Scientist: The target is Mini-ribonuclease 3 from Cyanophyceae: MTLSDTQLRSLSPLALAYIGDAVYELFVRSCYLVPPQRVQAYHRQVVSQVRAEQQAHYLELLRPHLTQAEEEITRRGRNAAPKRRQRAQPADYQQATALEALMGYLYLTDSQRLVEVLSYLPLNEEAP

The starting nanobody is: EVQLVESGGGLVQAGGSLRLSCVASGITLSNAWMAWYRQPPGNERDWVATILAVLILYADSVKGRFTVSRDNAKNTLYLQMNSLEPEDTATYYCWDYRTRIWGQGTLVTVSS

Co-folded model of the target and the binder:
Amino acid sequence: MTLSDTQLRSLSPLALAYIGDAVYELFVRSCYLVPPQRVQAYHRQVVSQVRAEQQAHYLELLRPHLTQAEEEITRRGRNAAPKRRQRAQPADYQQATALEALMGYLYLTDSQRLVEVLSYLPLNEEAP
Amino acid sequence: EVQLVESGGGLVQAGGSLRLSCVASGITLSNAWMAWYRQPPGNERDWVATILAVLILYADSVKGRFTVSRDNAKNTLYLQMNSLEPEDTATYYCWDYRTRIWGQGTLVTVSS
Repeated sequence: MTLSDTQLRSLSPLALAYIGDAVYELFVRSCYLVPPQRVQAYHRQVVSQVRAEQQAHYLELLRPHLTQAEEEITRRGRNAAPKRRQRAQPADYQQATALEALMGYLYLTDSQRLVEVLSYLPLNEEAP
Repeated sequence: EVQLVESGGGLVQAGGSLRLSCVASGITLSNAWMAWYRQPPGNERDWVATILAVLILYADSVKGRFTVSRDNAKNTLYLQMNSLEPEDTATYYCWDYRTRIWGQGTLVTVSS
């Protein structure tokens, strides 16, 4: 999917995070589909990777690999995050929103870069 | 030690087909993030396709013509190339995202 520069600039950081939440979860869920397991086992593995504390940690792992434009997107996402939504620590929630905004941005602009960025994360390292 | 060995390249006429293989050792492909890249003569490596567990992504230039598949029993990644065109001429490489290891490549030449 490709948007024009004008269309991209019109998207709020929260809109980017909205789509990025789905994109990130799609990739995480895909990591655990093979070998086949019961749905409850998939759920437990996915939850461990999408909770705000984990996403905040993952964003920190990514920072050395991000371009200047990508860092700006994470800053905008962090700053746009709602003040209180969840039981997670406020800083973790802001950083999770920043990660999601980055995922949404890359999904809309450069799917190869999205894959490259996600490849720095240990999404697929959980052993049985 | 991780090794990736590509094979199956050769000379083919435009409109033809080839299947490339990438045999892996030292890693298990069933959950690996792998990609195919190609390097046309005198140019830089271009991304062709990526397989992420069950998700497969293709470059626009090869969509509908190329198919990635995996044989876990043989620990082998495949690239089925159909409707080949002269601009597909390149050395094709497989790539493992986790180890950052390239194979040595296999040459595909598409004649008009």

Colleague: Every structure and binding outcome here is a prediction, with no experimental measurement behind it.

Scientist: What does L55->I, in the binder's CDR2, mean for binding?

Colleague: Predicted binding is about the same, so the starting design stays. L55 lies against target L26 and S30, while isoleucine keeps S30 and trades L26 for F27, apparently an even exchange of hydrophobic partners.

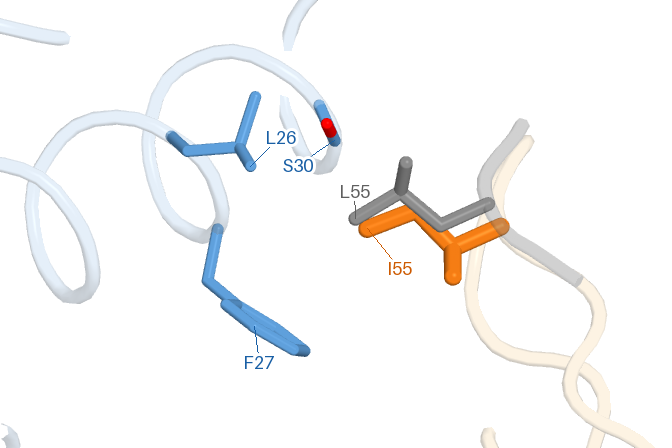
L55->I beside target L26, F27 and S30, with the old side chain gray, the new one orange and target residues blue. Throughout, dashed lines are the polar contacts of just the one model drawn; a bond that most other predictions lack is treated as absent in the text.

Scientist: Give me a call on L52->A and L55->I in CDR2, with R100->G in CDR3: keep, cut or indifferent?

Colleague: Cut; modelled binding worsens, and no reliable pose emerges. Binder L52 normally meets target F27 and V115, while R100 hydrogen-bonds to target S119 and rests against Y120. Trimming both side chains probably sacrifices those contacts.

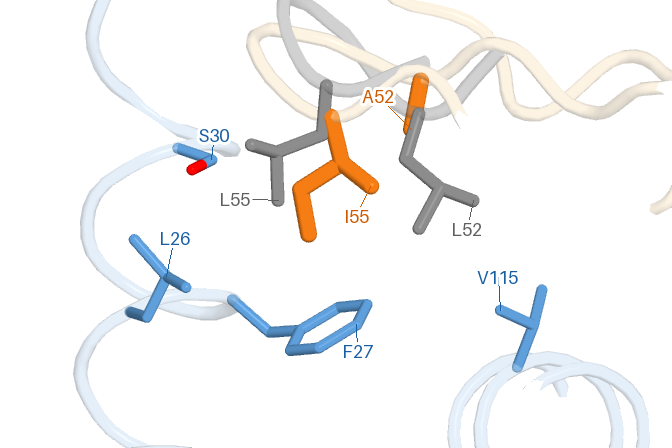
L55->I and L52->A laid onto the earlier pose, near target L26, F27, S30 and V115.

Scientist: Could V54->K, L55->F and R100->K, in the same loops, boost binding?

Colleague: No, predicted binding falls sharply, with no dependable pose. V54 sits against target S30 and L33, where a charge may be unwelcome, but any of these mutations could contribute.

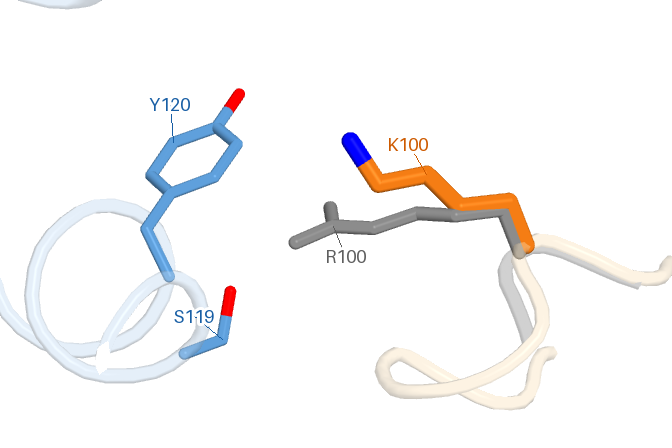
R100->K laid onto the earlier pose, beside target S119 and Y120.

Scientist: Summarise the effect of L57->F in CDR2.

Colleague: Essentially unaltered binding is predicted, so it isn't carried forward. Leucine only grazes target V115, whereas phenylalanine settles against F27 and V115. The added contact brings no clear benefit in this design.

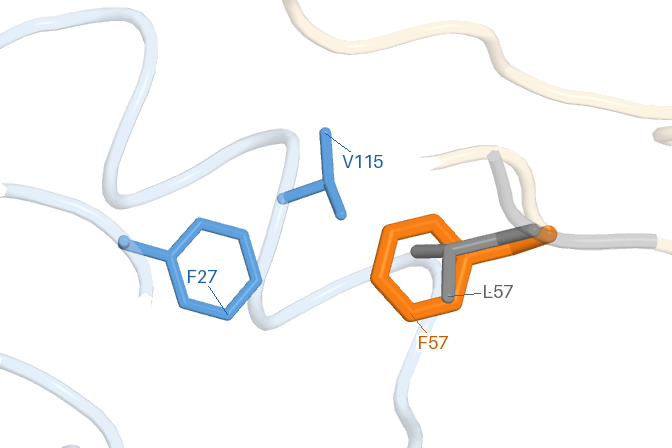
L57->F beside target F27 and V115.

Scientist: And L57->P: keep, cut or indifferent?

Colleague: Cut; computed binding worsens, and the binder's placement becomes uncertain. With only a light touch on target V115 to lose, the likelier problem is proline constraining the backbone and removing its amide hydrogen.

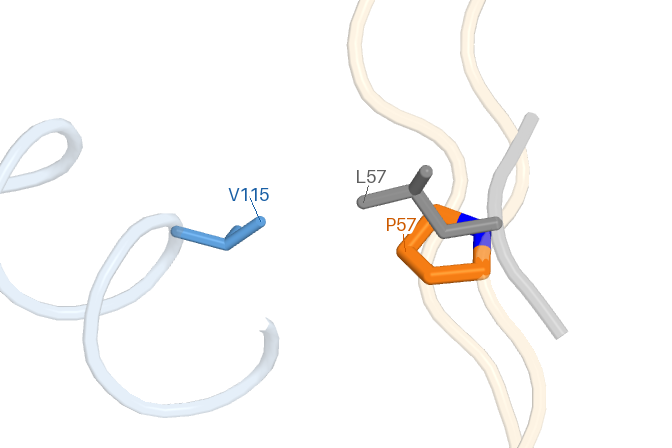
L57->P beside target V115.

Scientist: Could R100->Q alone strengthen binding?

Colleague: No, binding is expected to weaken, and there is no trustworthy pose. Glutamine can form hydrogen bonds, but it is shorter and uncharged, and may not engage target S119 and Y120 as arginine does.

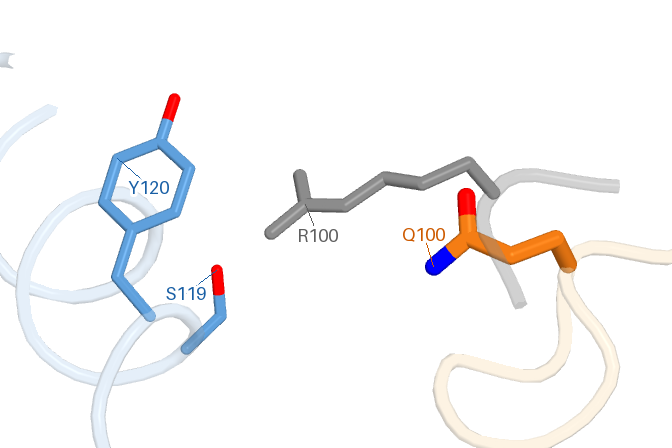
R100->Q beside target S119 and Y120.

Scientist: What follows from W33->D in CDR1, together with L52->Q and L55->G?

Colleague: Greatly reduced predicted binding, without a convincing pose. Binder W33 spans target C31, L118, S119 and L123, and the leucines cover L26, F27, S30 and V115. Stripping away so much hydrophobic surface probably undoes the interface, though no single mutation can be blamed.

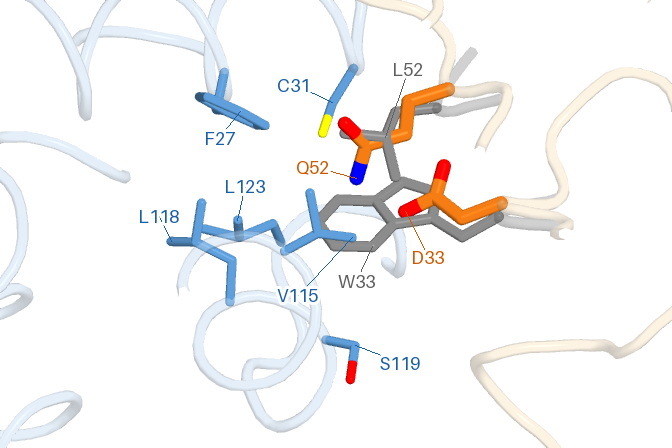
W33->D and L52->Q laid onto the earlier pose, near target F27, C31, V115, L118 and L123.

Scientist: Your call on N31->K in CDR1, with L52->V and L55->I?

Colleague: Keep; predicted binding improves greatly, making this the best design so far. Binder K31 loses the backbone hydrogen bond with target N124, V52 retains F27 but releases V115, and I55 trades L26 for F27. Binder W33 leaves target C31 and gains F27 and V115, while R98 gains a hydrogen bond to the target's L121 backbone. Perhaps the smaller valine lets W33 settle differently. L55->I alone is about neutral, but the contributions here can't be separated.

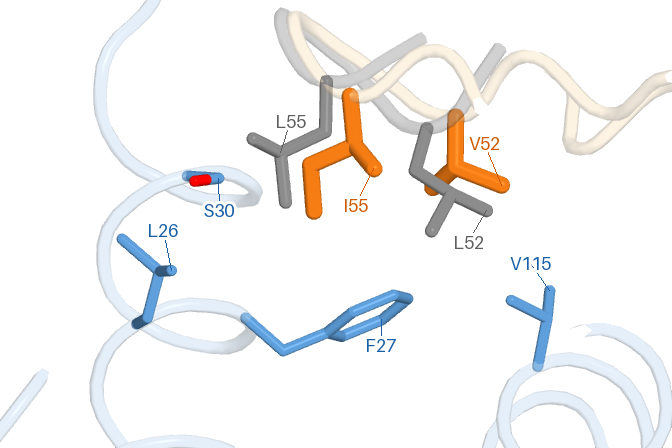
L55->I and L52->V near target L26, F27, S30 and V115.

Scientist: Building on that, could L57->W with R98->A and R100->E in CDR3 boost binding?

Colleague: No, modelled binding is far weaker, and the pose is unresolved. Alanine cannot replace R98's hydrogen bonds to the target backbone at L121 and L123, and glutamate reverses the charge beside S119 and Y120. Either could hurt, as could tryptophan's bulk near target S111 and V115.

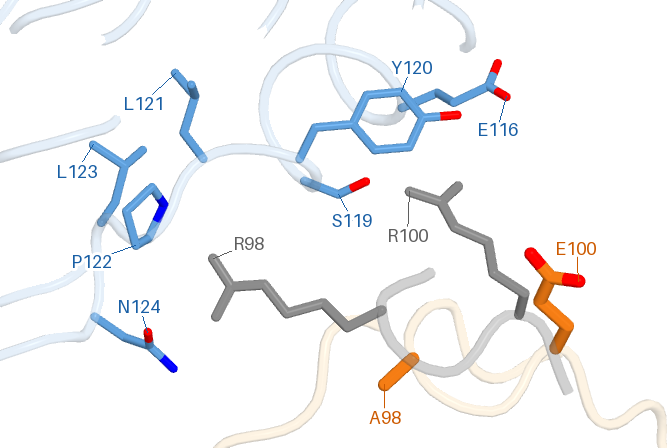
R98->A and R100->E near target S119, Y120, L121, L123 and N124.

Scientist: Sum up Y97->F in CDR3.

Colleague: Reduced binding is predicted. Both rings lie against target V115, E116 and S119. Binder W33 swaps target F27 for C31, and binder A53 gains contact with target S30. These contacts don't explain why losing the hydroxyl matters.

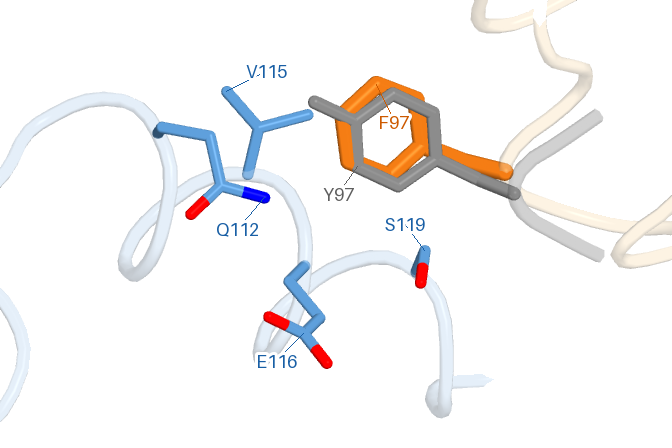
Y97->F near target Q112, V115, E116 and S119.

Scientist: Keep or cut the binder mutations T28->N and S30->A in CDR1, plus A53->V in CDR2?

Colleague: Keep; computed binding improves, and this becomes the best design so far. Neither CDR1 position holds a steady target contact, before or after. Binder A53 only brushes target S30 and C31, whereas valine sits snugly against that serine. Binder W33 exchanges target F27 for C31, I55 adds L26, and R98 hydrogen-bonds to N124 in place of the L123 backbone. Valine's extra bulk may help, but it isn't tested alone.

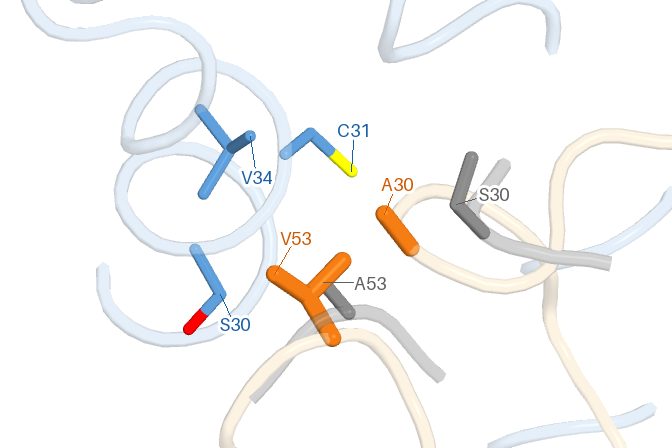
Binder A53->V and S30->A near target S30, C31 and V34.

Scientist: Could V52->F tighten binding?

Colleague: No, it is predicted to weaken it. The ring reaches beyond target F27 to C31 and V115, but binder W33 loses V115, and R98 loses its hydrogen bonds to target N124 and the L121 backbone. A large ring here seems to gain contacts at its neighbours' expense.

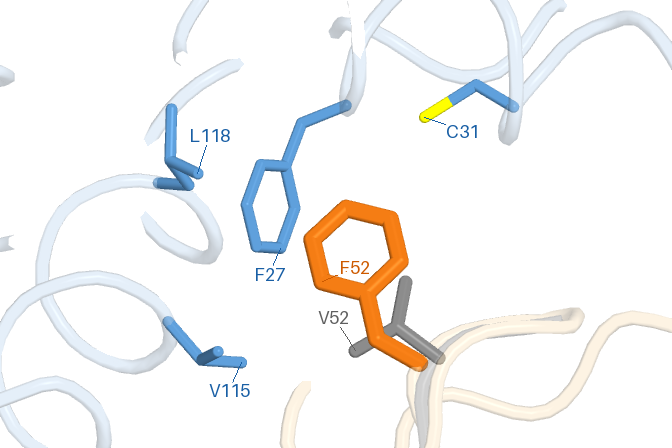
V52->F near target F27, C31, V115 and L118.

Scientist: What is the consequence of T50->D and L57->I in CDR2, with R100->T?

Colleague: Much weaker predicted binding. D50 still meets target V115, I57 rests on S111, and binder V52 gains V115, but T100 lets go of S119 and Y120. That loss and a carboxylate pressed against a hydrophobic valine are both plausible causes.

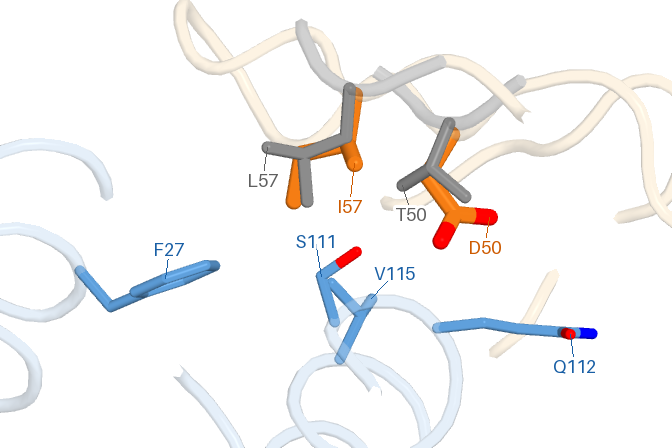
L57->I and T50->D near target F27, S111, Q112 and V115.

Scientist: Give me a call on R100->L.

Colleague: Cut; modelled binding worsens. Leucine finds no lasting target contact, giving up both the hydrogen bond to S119 and the packing against Y120. As with glutamine, this suggests the site favors arginine's long reach and charged tip.

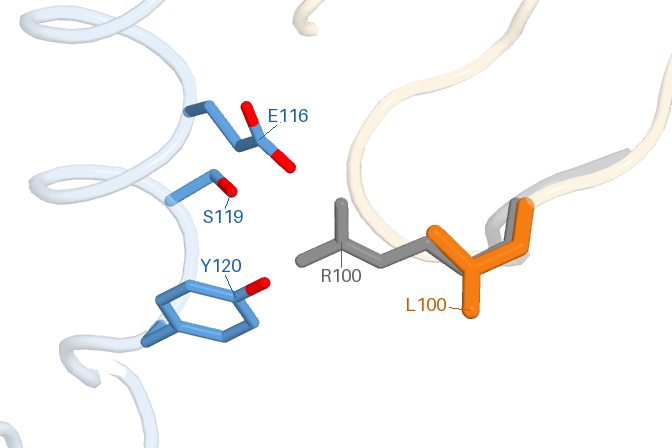
R100->L near target E116, S119 and Y120.

Scientist: Could K31->L in CDR1, with T50->G and V53->W in CDR2, improve binding?

Colleague: No, a large loss is predicted, and the pose shifts. Of K31's glancing contacts, leucine retains only target V34. G50 loses target V115, and W53 meets C31 instead of S30. Binder W33 also loses target C31 and L123, and V54 loses L33. Added bulk in one spot and lost support in another may tilt the binder.

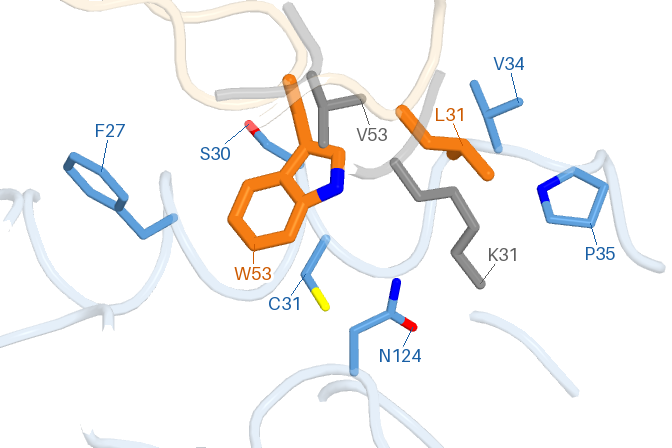
V53->W and K31->L near target S30, C31, V34, P35 and N124.

Scientist: Summarise L57->F on the current background.

Colleague: Enhanced binding is predicted, so it is kept. Where leucine skims target S111 and V115, phenylalanine nestles against F27, Y107, S111 and V115. Binder V52 gains target V115, though V53 loses target S30. The same mutation is about neutral in the starting design, so the intervening changes may position the ring to reach Y107 and S111.

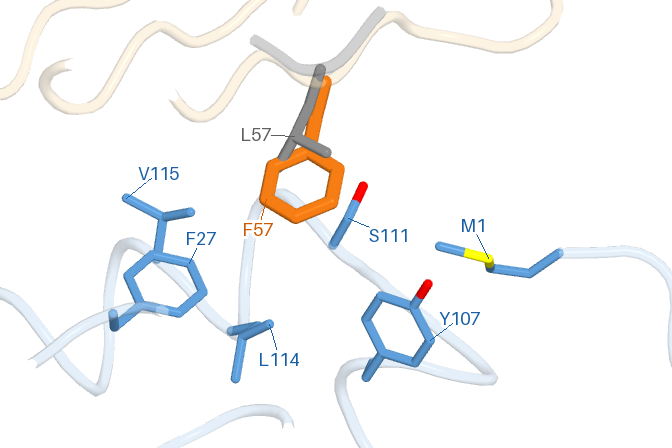
L57->F near target F27, Y107, S111 and V115.

Scientist: Which design comes out best overall?

Colleague: The one carrying T28->N, S30->A, N31->K, L52->V, A53->V, L55->I and L57->F. Its interface is confidently modelled, and its predicted binding is far better than the starting design's.

Its sequence is: EVQLVESGGGLVQAGGSLRLSCVASGINLAKAWMAWYRQPPGNERDWVATIVVVIIFYADSVKGRFTVSRDNAKNTLYLQMNSLEPEDTATYYCWDYRTRIWGQGTLVTVSS

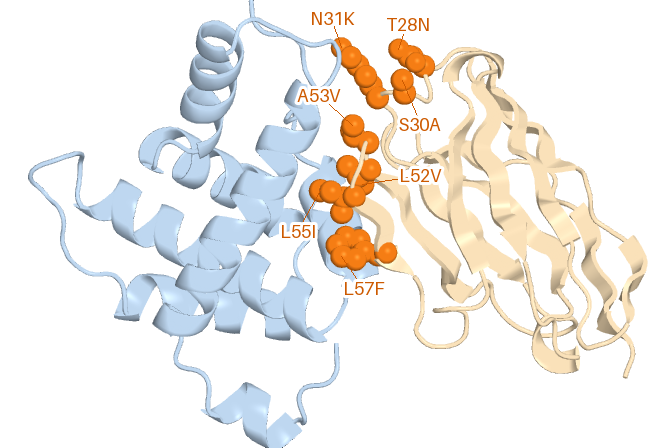
The final complex, with the target pale blue, the binder pale orange and side chains that differ from the start as orange spheres.

Scientist: So what does this target want from a binder?

Colleague: The predictions favor hydrophobic cover over the target helices bearing F27 and V115. On the binder, that means aromatic W33 and F57 alongside compact T50, V52, V54 and I55. Polar contacts complete the interface: framework Y37 hydrogen-bonds to target Q112, which W47 also touches, and K31 has a backbone hydrogen bond with target N124. In CDR3, the predictions prefer tyrosine to phenylalanine at 97, and arginine at 100 to engage target S119 and Y120.

They disfavor phenylalanine at binder position 52, proline at 57 and replacing R100. Less certainly, since those mutations come in groups, they disfavor charges at 33, 50 or 54, tryptophan at 53 and removing R98. Extra contact appears most useful when it fits around the interactions already there.